An arginine on one of the target's strands lay at the heart of this site, where four side chains of the starting nanobody met it. The target was the HTH OST-type domain of the Drosophila melanogaster maternal effect protein oskar, and the binder was a VHH of 124 residues. All structures and binding effects here were computed rather than measured, and they may be mistaken.

Target sequence: EYPDIDSEVRAILLSHAQNGITISSIKSEYRKLTGNPFPLHDNVTDFLLTIPNVTAECSESGKRIFNLKA

Starting nanobody: QVQLVESGGGLVQPGGSLRLSCAASGFTFSKHWMNWVRQPPGKGLEWVSGIGSDGDLTTYADSVEGRFTIIRDNDKKMVYLQMTSLKTEDTAVYYCAREVYDEESDDYVWAGVEGQGTQVTVSS

Co-folded model of the target and the binder:
Amino acid sequence: EYPDIDSEVRAILLSHAQNGITISSIKSEYRKLTGNPFPLHDNVTDFLLTIPNVTAECSESGKRIFNLKA
Amino acid sequence: QVQLVESGGGLVQPGGSLRLSCAASGFTFSKHWMNWVRQPPGKGLEWVSGIGSDGDLTTYADSVEGRFTIIRDNDKKMVYLQMTSLKTEDTAVYYCAREVYDEESDDYVWAGVEGQGTQVTVSS
């Protein structure tokens, strides 16, 4: 059984698989999908990397970009 | 005052190995992801690798995955980059960088160049 946050975040990542997504955009998409603010305030990168097959690279602008492995 | 002091660079042959060090001070080291970035001659900055706050989570650029290992020691406030199977393309000035929250973008970003860097030259 997946916690609600894990499944919602996976859906967001799947919908952005072509280019990946930043934390700010994950939070915005989470609000759109659930009607609630994203529940984590700290260590968001660490949490996202606990989700199976999630990668985290940095963009040329220095932002952390999250994606699912192909 | 945030200070990041990189060291350990040098001249090596292709296929060689080096270990870079980064000594950190002036911030709560154990609360930040740390990154290595590099600047090849005549080019912009290129992200290389990152490591999570407690050292358990690591990420690598495709070009270095399998060859480079990022390590941290929170007690000593050190970040290391163990490089093996070095290629001429790895020639660059290497910088360590802390990851920070940017309120304007509401994202985590690396804070830019805060140290002098350490030169790695891979030449046959």

Numbering runs sequentially along each chain and follows no antibody scheme. The arginine, target R64, was met by binder W33, N35, T59 and E99. Binder W33 and L57 lay against the target helix carrying T45, D46 and L49, while binder residues 106 to 110 spanned a second patch, from target T22 to K27, and the strand from G62 to R64.

## Candidate 1: D56G and W110A

Binder D56 had no consistent partner, whereas W110 rested on target G62 and shared a backbone hydrogen bond with it. According to the prediction, D56G with W110A made the binder no better or worse at holding the target, and neither was kept. The complex could not be modelled with confidence, so the tie said little about whether the large ring was dispensable.

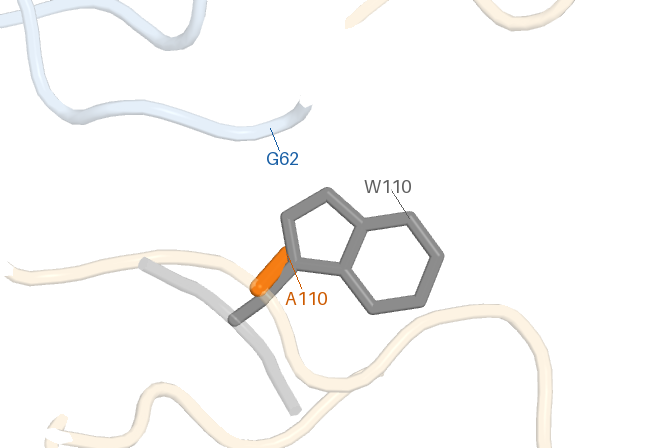
Binder W110A beside target G62, with the old side chain in gray, the new one in orange and the target in blue. Each close-up shows one of several predicted models, with close polar atoms joined by dashes; some don't hold up in repeat predictions, and the text doesn't count them.

## Candidate 2: L57F

L57F put an aromatic ring in place of a binder leucine that touched target D46 and L49. Binding was predicted to be probably indistinguishable from that of the starting design, which stayed the best design so far. No reliable pose emerged to show what the ring did.

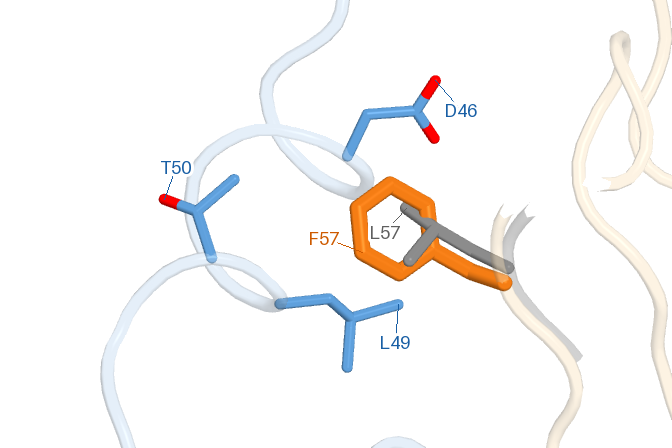
Binder L57F with target D46, L49 and T50.

## Candidate 3: D54S and W110Y

D54S removed a binder charge that had no lasting target contact, and W110Y shrank the ring lying on target G62. Against the best design so far, predicted binding was stronger, and both changes were carried forward.

S54 still had no regular partner. Y110 kept the backbone hydrogen bond and now touched target C58 as well as G62. A better fit against those strand residues was a plausible reason, although the loss of the aspartate could also have helped.

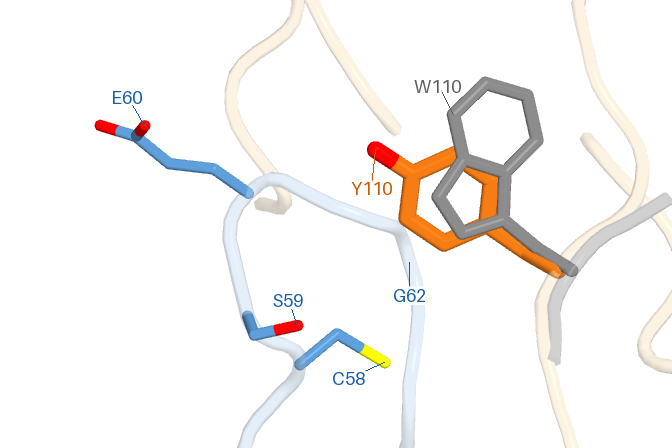
Binder W110Y with target C58, S59, E60 and G62.

## Candidate 4: S53P and D56G

S53P and D56G altered two binder loop residues, neither in stable contact with the target. The pair is best thought of as a predicted downgrade to binding, and it was dropped.

P53 only grazed target D46, and G56 found no steady partner. Binder W33 gained packing on target D46 but lost it on R64, binder T59 stopped packing against target A56, and binder D62 gained a salt bridge to target K69. Proline restricts a backbone and glycine loosens it, so together they may have reshaped the loop and shifted its neighbours.

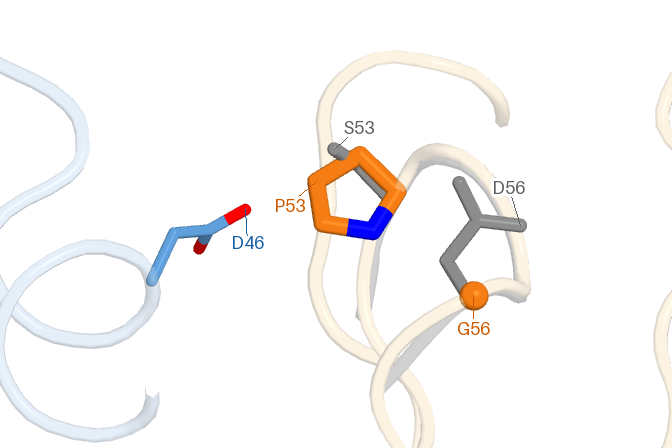
Binder S53P and D56G with target D46.

## Candidate 5: L57F and Y110L

L57F returned at the position facing target D46 and L49, now with Y110L at the position touching target C58 and G62. The prediction had this binder far better at holding the target, and it became the best design so far.

F57 reached target T50 in addition to the leucine's partners. L110 preserved the tyrosine's contacts, including the backbone hydrogen bond. Packing was lost between binder D107 and target K63, and between binder V109 and target G62. The ring may have covered the helix more fully, or leucine may have sat more easily against the strands, but the contacts did not explain so large a gain. Since L57F alone had been neutral, Y110L or the combination seemed the likelier source.

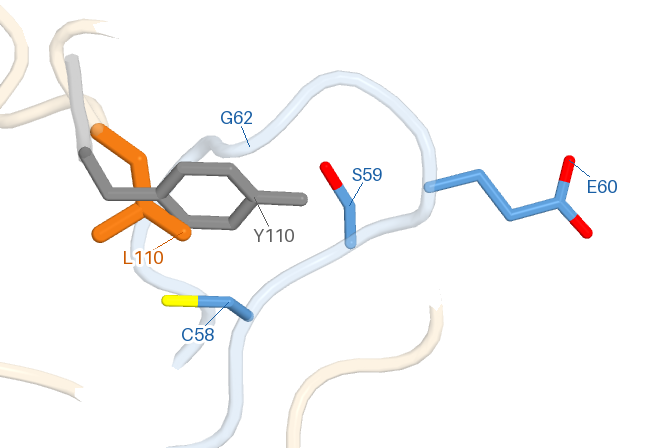
Binder Y110L with target C58, S59, E60 and G62.

## Candidate 6: V109S

V109S replaced a binder valine lying against target K63 with a small polar residue. The modelled binding came out probably a little tighter than that of the best design so far, and the serine stayed.

S109 still touched target K63. Farther away, binder E65 gained a salt bridge to target K69, and binder T59 lost its hydrogen bond to target R64. A hydroxyl may suit the surroundings of a lysine, though the distant shifts could equally account for so small a gain.

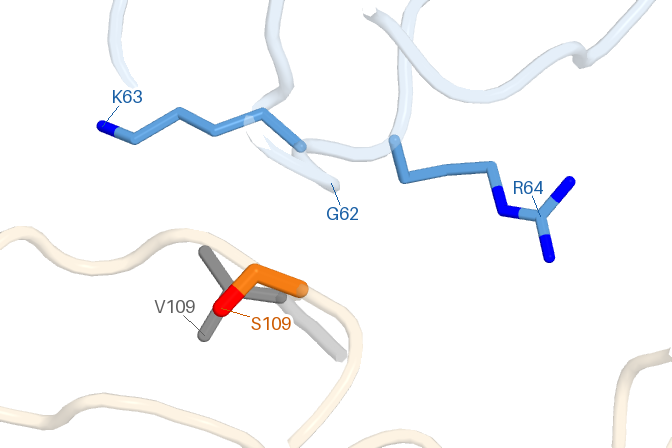
Binder V109S with target G62, K63 and R64.

## Candidate 7: W33K and N35W

W33K and N35W changed two binder partners of target R64. W33 also covered target T45 and L49 and hydrogen-bonded to D46, while N35 hydrogen-bonded to the arginine itself. Compared with the best design so far, computed binding was far weaker, and the pair was discarded.

The binder had no dependable placement. Lysine would remove a broad ring and bring positive charge near the arginine, and tryptophan at 35 might crowd it. Either could have been responsible.

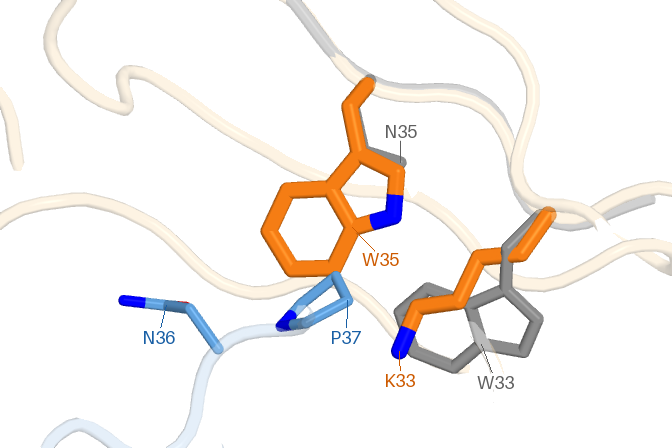
Binder W33K and N35W with target N36 and P37, the old binder laid onto the new pose.

## Candidate 8: G50K and Y108L

G50K added a long, charged side chain where the binder had no steady contact. Y108L altered a residue that leaned on target I23 and paired its backbone with target R64. This amounted to a large downgrade in predicted binding, and neither change survived.

The pose was too uncertain to read. Leucine can make the same backbone bond, so I would suspect either the loss of the ring against target I23 or a lack of room for the lysine.

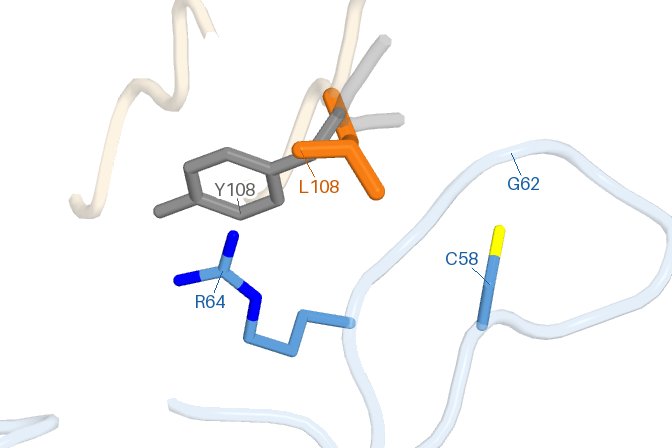
Binder Y108L with target C58, G62 and R64, the old binder superimposed on the new pose.

## Candidate 9: F57W and L110S

F57W enlarged the binder ring on target D46, L49 and T50, while L110S shortened the side chain on target C58 and G62. By the prediction, the binder became far worse at holding the target, so F57 and L110 remained.

No trustworthy contacts could be assigned. Tryptophan may have been too bulky for the helix, or serine too polar for its patch. Size alone at 110 was a less convincing explanation, given the earlier tie involving alanine.

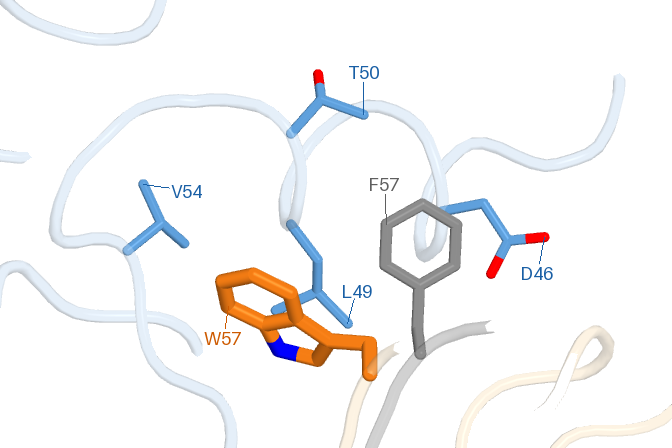
Binder F57W with target D46, L49, T50 and V54.

## Candidate 10: S105K and D107L

S105K changed a binder residue that merely brushed target S24 and K63. D107L removed an aspartate that hydrogen-bonded to target T22 and S24 and to the backbone of I23 and S24, and formed a salt bridge with K63. The pair was flagged in the prediction as probably far looser than the best design so far, and was set aside.

The model offered no convincing pose. A carboxylate suits the exposed backbone amides at the start of a helix, and leucine cannot replace those bonds. That loss seemed the likelier cause, though the added lysine might also have been repelled by target K63.

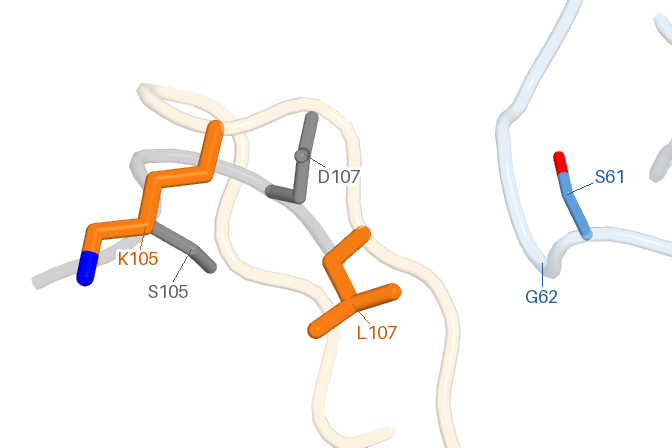
Binder D107L and S105K with target S61 and G62, the old binder overlaid on the new pose.

## Candidate 11: W33R and D107Q

W33R replaced the binder ring on target T45, L49 and R64, and D107Q neutralized the aspartate held by target T22, I23, S24 and K63. Relative to the best design so far, expected binding was far weaker, and both were rejected.

The geometry was again unresolved. Glutamine can hydrogen-bond but cannot form the salt bridge, and arginine at 33 would face another arginine. The two effects could not be separated.

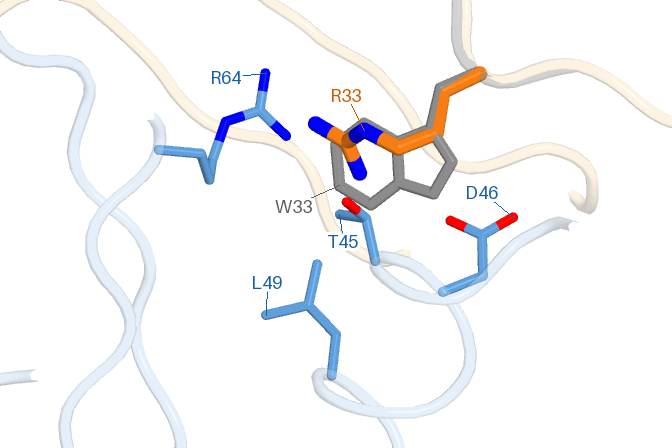
Binder W33R with target T45, D46, L49 and R64, the old binder laid onto the new pose.

## Candidate 12: F57L

F57L restored the original leucine where the binder's ring touched target D46, L49 and T50. Think of it as a roughly neutral change for predicted binding; the best design so far kept F57.

L57 touched only target D46. Binder W33 and T59 lost their packing on target R64 and A56, respectively, and binder E65 lost its salt bridge, while binder S105 gained a backbone hydrogen bond to target S24. The tie suggested that the ring's extra reach mattered little, and that Y110L had supplied much of the gain in candidate 5.

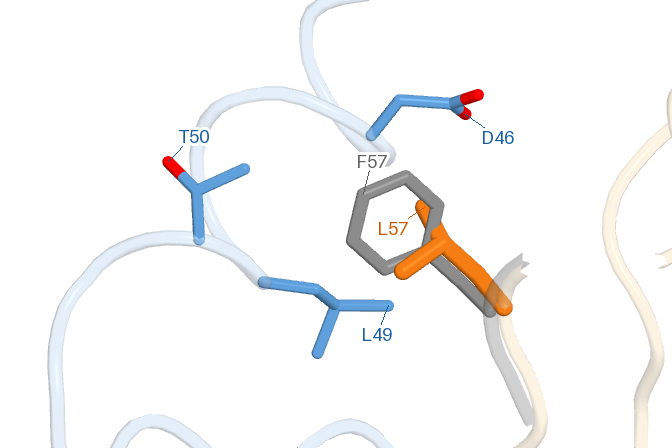
Binder F57L with target D46, L49 and T50.

## Candidate 13: T59I

T59I took the hydroxyl from a binder residue that sat against target A56 and hydrogen-bonded to its backbone. The prediction left the binder about equally good at holding the target, and T59 was retained.

I59 contacted target L49 and A56. Binder E99 and D106 gained packing on target R64 and S24, respectively, and binder D62 no longer lay near the like charge of target E57. However, binder W33 lost its packing on the arginine and binder E65 its salt bridge. The added nonpolar contact may have offset the missing hydrogen bond.

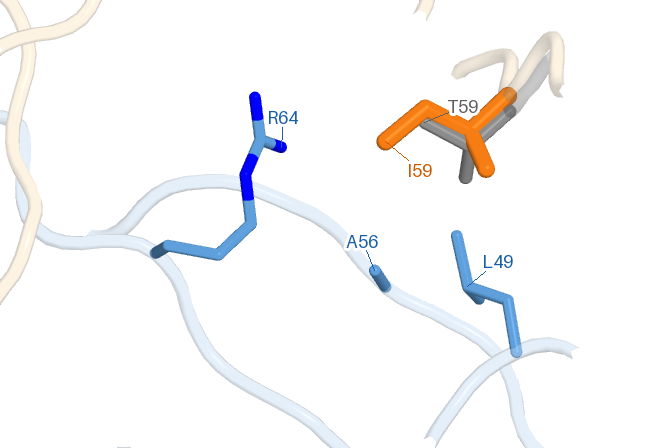
Binder T59I with target L49, A56 and R64.

## Candidate 14: T59Y

T59Y placed a large ring at the same binder position, where threonine engaged target A56. Predicted binding was probably far looser than for the best design so far, and the change was not adopted. There was no secure pose to inspect, but since isoleucine had been tolerated, crowding was a likelier cause than loss of the threonine's hydrogen bond.

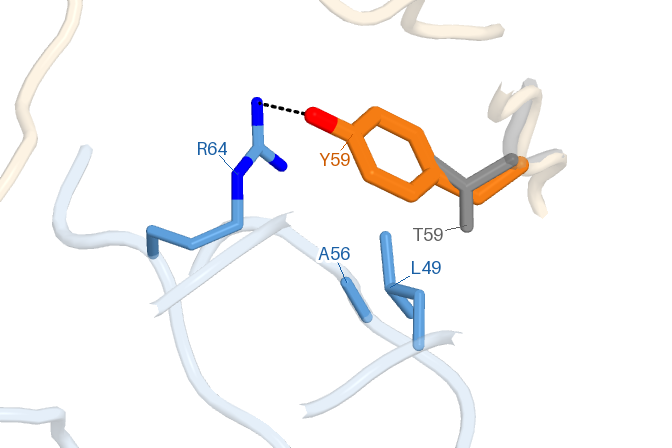
Binder T59Y with target L49, A56 and R64.

## The resulting design and what the target favors

Candidate 6 was the best overall, carrying D54S, L57F, V109S and W110L relative to the start. It was predicted to bind far better than the starting nanobody, with a moderately confident interface.

Final sequence: QVQLVESGGGLVQPGGSLRLSCAASGFTFSKHWMNWVRQPPGKGLEWVSGIGSSGDFTTYADSVEGRFTIIRDNDKKMVYLQMTSLKTEDTAVYYCAREVYDEESDDYSLAGVEGQGTQVTVSS

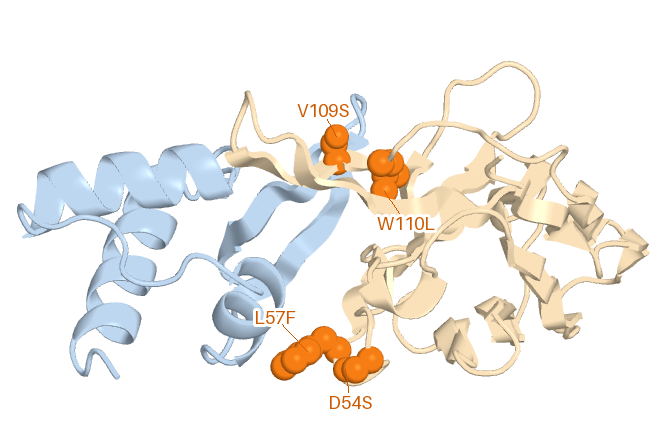
The whole final complex, with the target in pale blue, the binder in pale orange and the side chains that differ from the start as orange spheres.

The predictions favored keeping two groups of binder residues. W33, N35 and E99 surrounded target R64 with a ring, a hydrogen bond and an opposite charge. D106, D107 and Y108 offered acids to target K27 and K63, hydrogen bonds to the start of the helix, and backbone pairing with the strand. The evidence for both groups came from modelled contacts and paired changes, so no member's contribution was isolated.

Elsewhere on the binder, the predictions favored a medium-sized hydrophobic side chain, leucine, at 110, and slightly preferred serine to valine at 109. They accepted phenylalanine or leucine at 57 and a compact, branched threonine or isoleucine at 59. They argued most directly against tyrosine at 59 and, through paired changes only, against positive charge at 33, 50 or 105, tryptophan at 35 or 57, proline at 53, serine at 110, and loss of the acid at 107 or the ring at 108.